# Side-chain edits in a minibinder for KstR2

The starting design was a 79-residue helical minibinder set against KstR2, a bacterial helix-turn-helix transcriptional repressor. All structures here were computed, so every binding effect is a prediction rather than a measurement.

Target sequence: MAADWREFGDDTLNAPLRAALECFAAHGYHGTSIRMVADVAGLSVPGLYHHHRSKQELLNKVVGAAMDELLAHTRAAAEDSDGTPAGRFDNIVTALILFHLSRRQHAFVASTEMRSMNPEVRAVHVASRDEEQEMISSAIAEGNESGEFDCPSPVDAARAVSSLCVSIANWYRPGGALDPNDIVAQYLGFCRSIAGRLDDAPAPRG

Starting binder: GLSPAEELRELIREMIRNGDLPPALEDRYEEADRKRRERGESDADFGLIFRAARALPPEAARQFLEVFLNQNYDIDVRR

Below, residues numbered above 100 belong to the target and the rest to the binder.

On binder helix 3, Asp45 formed a salt bridge with Arg159 but lay near the like-charged Asp156. Leu48, Ile49 and Ala52 together covered Asp156, Ala157, Ala160 and Ile194, while Leu56, in the following loop, rested on Leu164 and Phe190.

On helix 4, Phe64, Val67 and Phe68 gathered around Ser163. Gln63 hydrogen-bonded to Asn170, and Asn72 to Ser163. In the tail, Asp76 paired with Arg115.

## 1. Ala52Val and Leu56Pro

The Ala52Val and Leu56Pro variant lost much predicted affinity relative to the start. Val52 still touched Ile194, but Pro56 kept only Phe190 and no longer reached Leu164. Reduced nonpolar contact, a stiffer loop or valine's poorer fit to a helix could each have contributed.

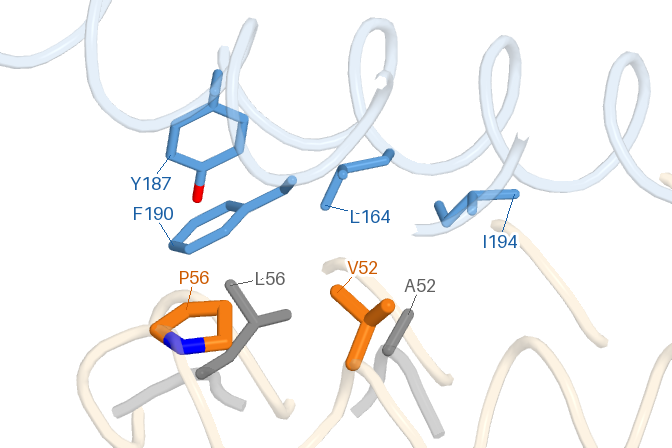
Leu56Pro and Ala52Val, with old side chains gray, new ones orange, and target Leu164, Tyr187, Phe190 and Ile194 blue. Throughout, dashed lines are the polar contacts of just the one model drawn; the text follows the consensus of the predictions, so the two can differ.

## 2. Phe64Tyr and Asn72Trp

The binding prediction for Phe64Tyr with Asn72Trp was a large loss. Tyr64 stayed against Ser163 and Leu164 and added a hydrogen bond to the Ala160 backbone. Trp72 still touched Arg159 but gave up the hydrogen bond to Ser163. This face of helix 4 may have had little room for extra bulk.

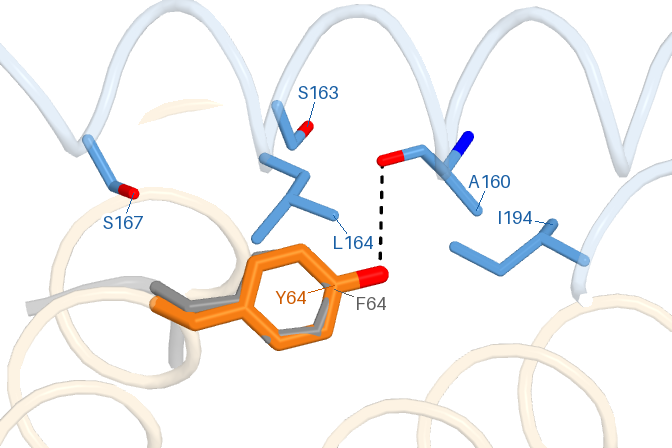
Phe64Tyr beside target Ala160, Ser163 and Leu164.

## 3. Lys35Arg and Gln71Phe

Once Lys35Arg and Gln71Phe were made, the modelled interaction was severely undermined. Lys35, on helix 2, had made no lasting target contact, while Gln71, on helix 4, had grazed Ser111, Arg129, Ser163 and Val166. A phenyl ring might not suit those mostly polar neighbours, but the variant could not be placed reliably, leaving the cause open.

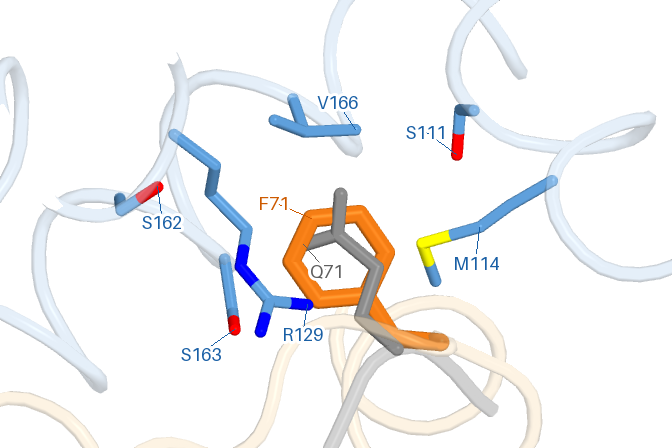
Gln71Phe, with the variant laid onto the earlier pose, near target Ser111, Arg129, Ser163 and Val166.

## 4. Tyr29Phe and Gln71Phe

Tyr29Phe with Gln71Phe pushed predicted binding sharply downward. Position 29, on helix 2, had no regular target partner in either form. Phe71 now lay against Trp171 in a shifted pose, and Asn72 left Arg159. Two losses sharing Gln71Phe cast suspicion on that edit, although neither isolated it.

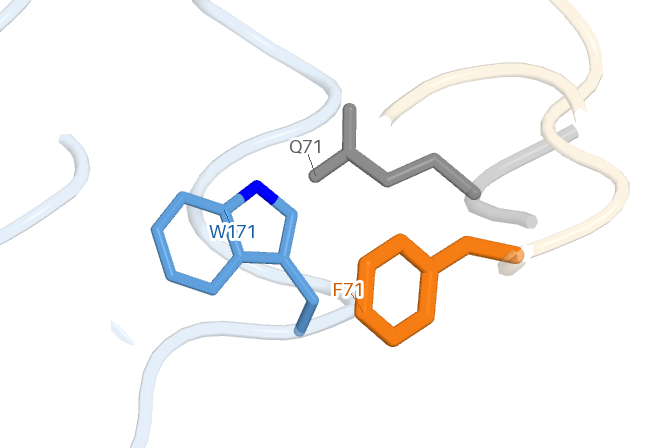
Gln71Phe near target Trp171, with the old binder laid onto the new pose.

## 5. Ala44Thr and Ile49Met

The variant carrying Ala44Thr and Ile49Met lost a great deal of computed affinity. On helix 3, Ala44 had brushed Asp156 and Ile49 had rested on Ala160. No dependable pose emerged, so contacts could not explain the loss. The start remained the best design so far.

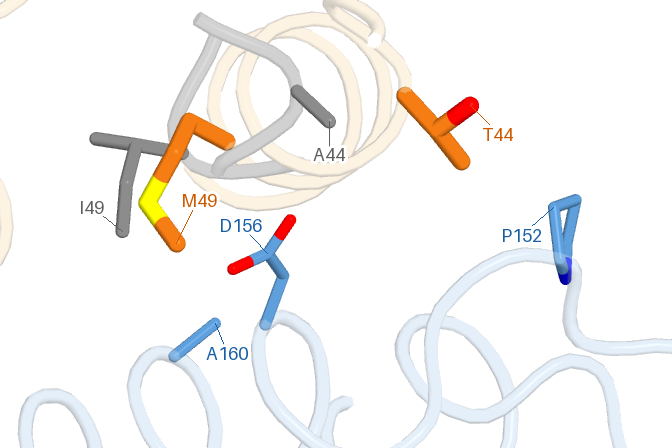
Ile49Met and Ala44Thr near target Pro152, Asp156 and Ala160.

## 6. Phe64Leu

For Phe64Leu, the prediction was a large gain in binding. Leucine touched Ser163 and Leu164, as phenylalanine had. Elsewhere, Ala44 settled onto Asp156, Leu48 reached Ala160 and Asp74 formed a salt bridge with Arg115, while Ala52 left Ile194 and Leu56 left Leu164.

The smaller side chain probably let the binder seat itself better against the target's helix. The edit was carried forward.

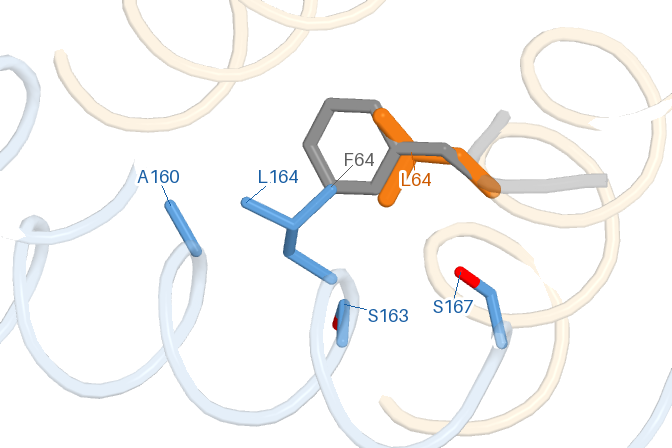
Phe64Leu beside target Ala160, Ser163, Leu164 and Ser167.

## 7. Leu64Phe and Ile75Ala

With Leu64Phe and Ile75Ala in place, the predicted interaction was far weaker than in the Leu64 design. The ring kept the same partners, but the packing of Ala44, Leu48, Ala52 and Leu56 reverted, consistent with size at position 64 affecting the seating. In the tail, Ala75 lost isoleucine's contact with Arg115, which may also have mattered.

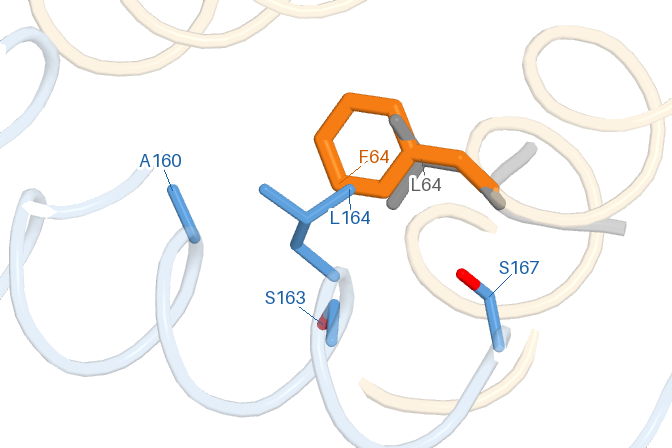
Leu64Phe beside target Ala160, Ser163, Leu164 and Ser167.

## 8. Leu48Ile and Asn72Asp

Together, Leu48Ile and Asn72Asp drove modelled binding steeply down. Leu48 had spanned Asp156, Ala157, Ala160 and Ile194, whereas Ile48 touched only Ala157, and the pose moved. Asp72 lost asparagine's light contact with Arg159 and Ser163. Isoleucine branches closer to the backbone and may have fitted this patch poorly, though either edit could have been responsible.

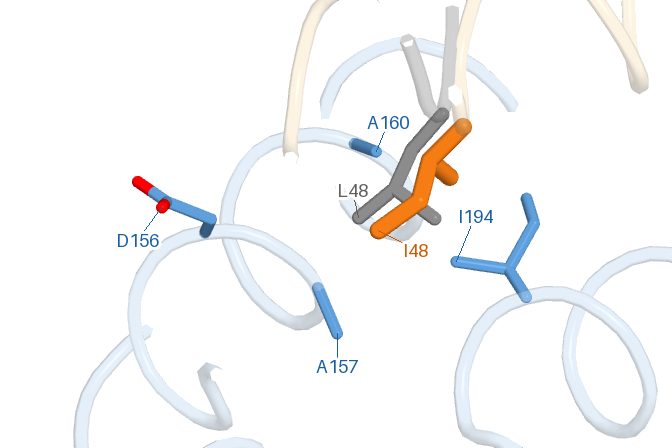
Leu48Ile among target Asp156, Ala157, Ala160 and Ile194.

## 9. Gln63Ala and Leu64Asn

The Gln63Ala and Leu64Asn variant gained predicted affinity. Ala63 gave up the hydrogen bond to Asn170 but stayed on Trp171. Asn64 left Ser163, remained against Leu164 and hydrogen-bonded to its backbone. Nearby, Glu59 gained contact with Trp171 and a salt bridge with Arg173.

A compact amide can reach a backbone partner without a ring's bulk, and alanine favors helices, so either edit may have helped. Both were kept in the new best design so far.

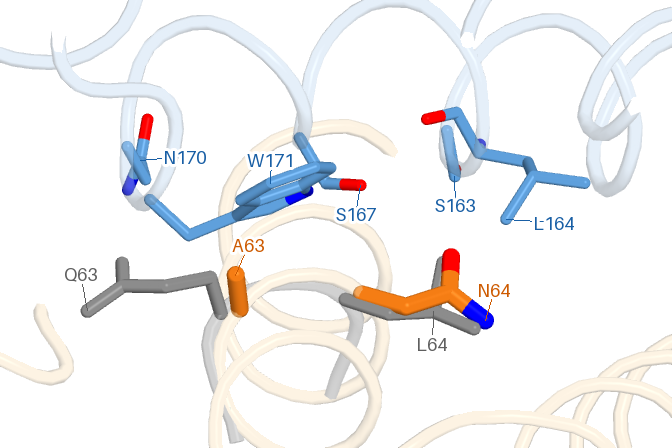
Leu64Asn and Gln63Ala near target Leu164, Asn170 and Trp171.

## 10. Glu41Ser and Ala44Ser

The computed result for Glu41Ser with Ala44Ser was essentially no change. Ser41, in the loop before helix 3, lost glutamate's salt bridge to Arg159, and the bridge from Asp45 went too. Ser44 replaced simple contact with Asp156 by a hydrogen bond, perhaps compensating. Neither edit was kept.

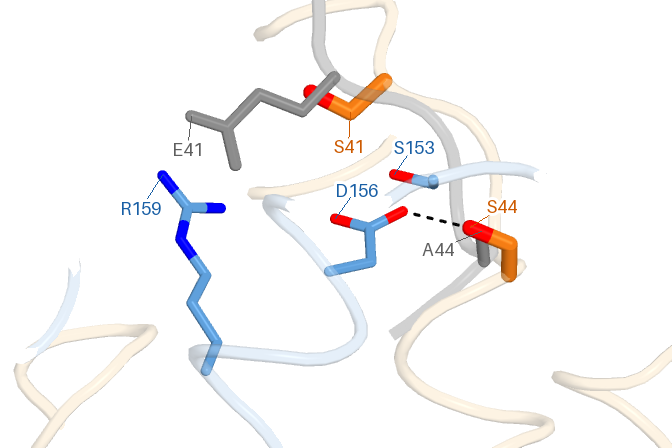
Ala44Ser and Glu41Ser near target Ser153, Asp156 and Arg159.

## 11. Leu48Val and Asn64Tyr

After Leu48Val and Asn64Tyr, the modelled interaction was greatly weakened. The shorter Val48 retained only Ile194. Tyr64 lay on Ser163 and Leu164, bonding to the backbone of Ala160 instead of Leu164. Lost coverage at 48 and renewed bulk at 64 were both plausible causes.

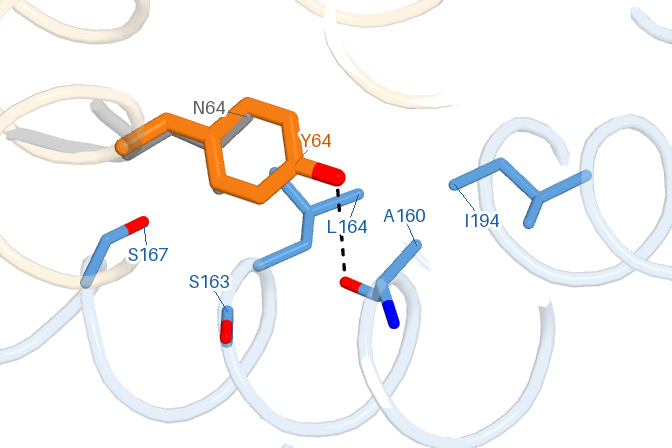
Asn64Tyr beside target Ala160, Ser163 and Leu164.

## 12. Asp45Ile and Asp74Met

Basically, Asp45Ile with Asp74Met left predicted binding where it was. Ile45 lay against Asp156 and Arg159, with neither aspartate's repulsion nor its salt bridge. Met74 touched Arg115 but lost the bridges to Arg115 and Arg122. Relief at one site may have offset a cost at the other, and the pair was not retained.

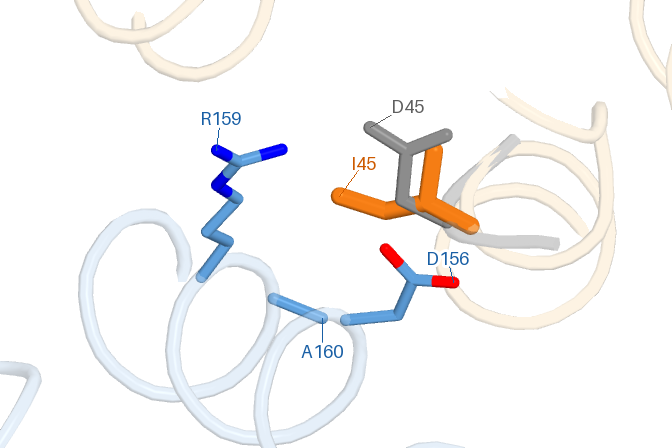
Asp45Ile beside target Asp156, Arg159 and Ala160.

## 13. Ala60Pro

The Ala60Pro variant kept about the same predicted affinity. Proline rested on Trp171 as alanine had, and Asp76 gained a salt bridge with Arg115. Position 60 lay near the beginning of helix 4, where proline's lack of a backbone NH usually costs little. The best design so far was unchanged.

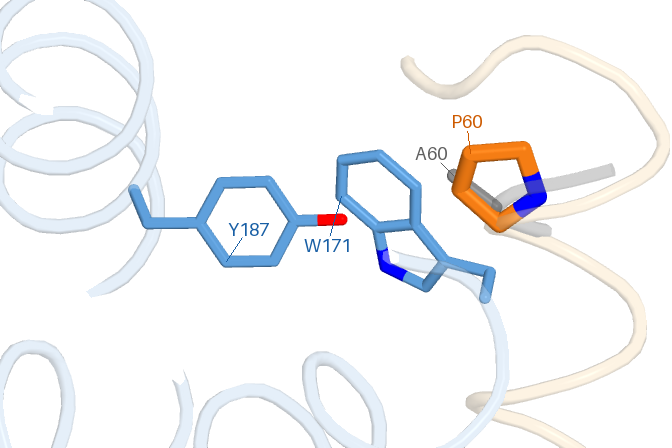
Ala60Pro near target Trp171 and Tyr187.

## 14. Leu48Gln

The prediction for Leu48Gln was a large loss of binding. Glutamine kept Ala157 and Ile194, even hydrogen-bonding to the latter's backbone, but lost Asp156 and Ala160. This single edit isolated the value of leucine: the new bond apparently could not repay placing an amide on a largely nonpolar patch and covering less of it.

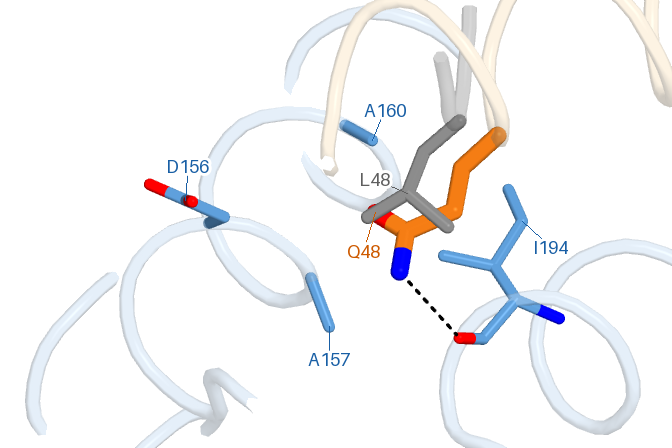
Leu48Gln among target Asp156, Ala157, Ala160 and Ile194.

## 15. Glu41Asn and Asp45Leu

Once Glu41Asn and Asp45Leu were made, the predicted interaction was weakened. Leu45 covered Asp156, Arg159 and Ala160, but both edited positions lost their salt bridges to Arg159. The Glu59 bridge to Arg173 and the Asn64 bond to Leu164 also disappeared. These polar losses may have outweighed the added packing.

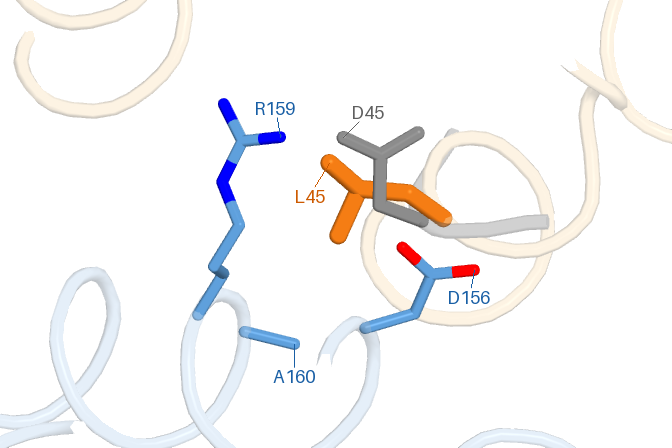
Asp45Leu beside target Asp156, Arg159 and Ala160.

## 16. Asp45Leu and Ala60Pro

Asp45Leu with Ala60Pro pushed predicted binding upward. Leu45 again covered Asp156, Arg159 and Ala160 and removed the like-charge pairing, but this time Glu41 remained to bridge Arg159. Pro60 stayed on Trp171. Asn64 lost its backbone hydrogen bond, so that bond appeared dispensable.

Because Ala60Pro alone had changed little, leucine probably supplied the gain, though it may have needed the proline. Both edits were kept.

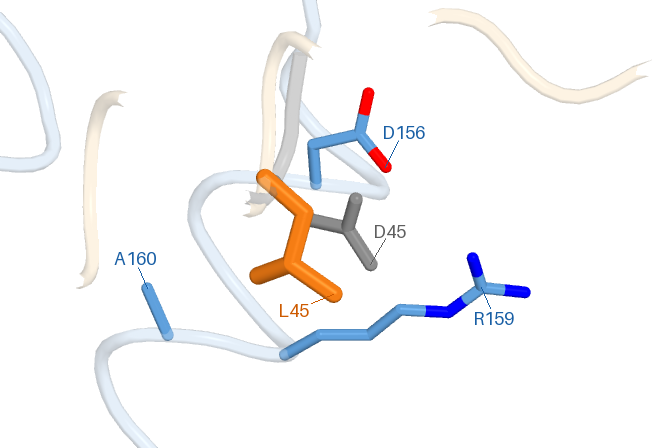
Asp45Leu with target Asp156, Arg159 and Ala160.

## What KstR2 wants from a binder

The best design overall came from trial 16 and differed from the start by Asp45Leu, Ala60Pro, Gln63Ala and Phe64Asn. It was predicted to bind far better than the start, with a confidently modelled interface.

Final binder: GLSPAEELRELIREMIRNGDLPPALEDRYEEADRKRRERGESDALFGLIFRAARALPPEPARANLEVFLNQNYDIDVRR

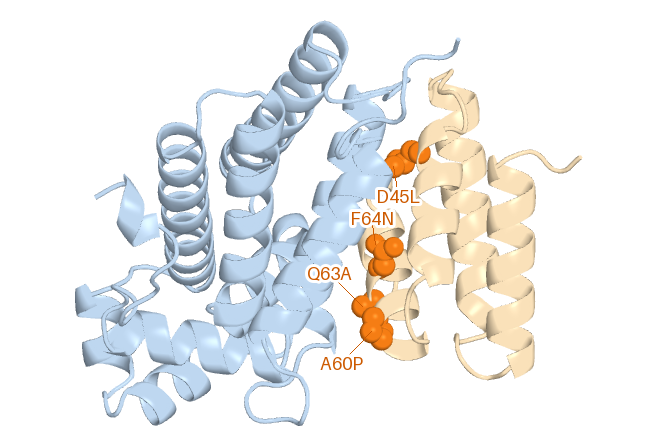
The final complex, with the target pale blue, the binder pale orange and side chains that differ from the start as orange spheres.

On helix 3, the predictions favored leucine at 48, spanning the target's Ala157, Ala160 and Ile194, with Ile49 alongside. Glutamine at 48 was costly alone, and isoleucine and valine each appeared in a losing pair. Leucine at 45 was favored beside Asp156 when Glu41 still paired with Arg159 and Pro60 was present.

On helix 4, they favored a compact side chain at 64 against Leu164, either leucine or asparagine accompanied by Ala63. Small residues at 60 and 63 suited Trp171, and Val67 supplied nonpolar contact. Farther along, the final interface was mostly polar, with Asn70, Gln71 and Asn72 making hydrogen bonds and Asp74 pairing with Arg115 and Arg122.

The predictions argued against aromatic rings at 64 and, on the weaker evidence of paired edits, against rings at 71 or 72 and proline at 56. An added hydrogen bond was no guarantee of better predicted binding, and the fit of the whole side chain appeared to matter more.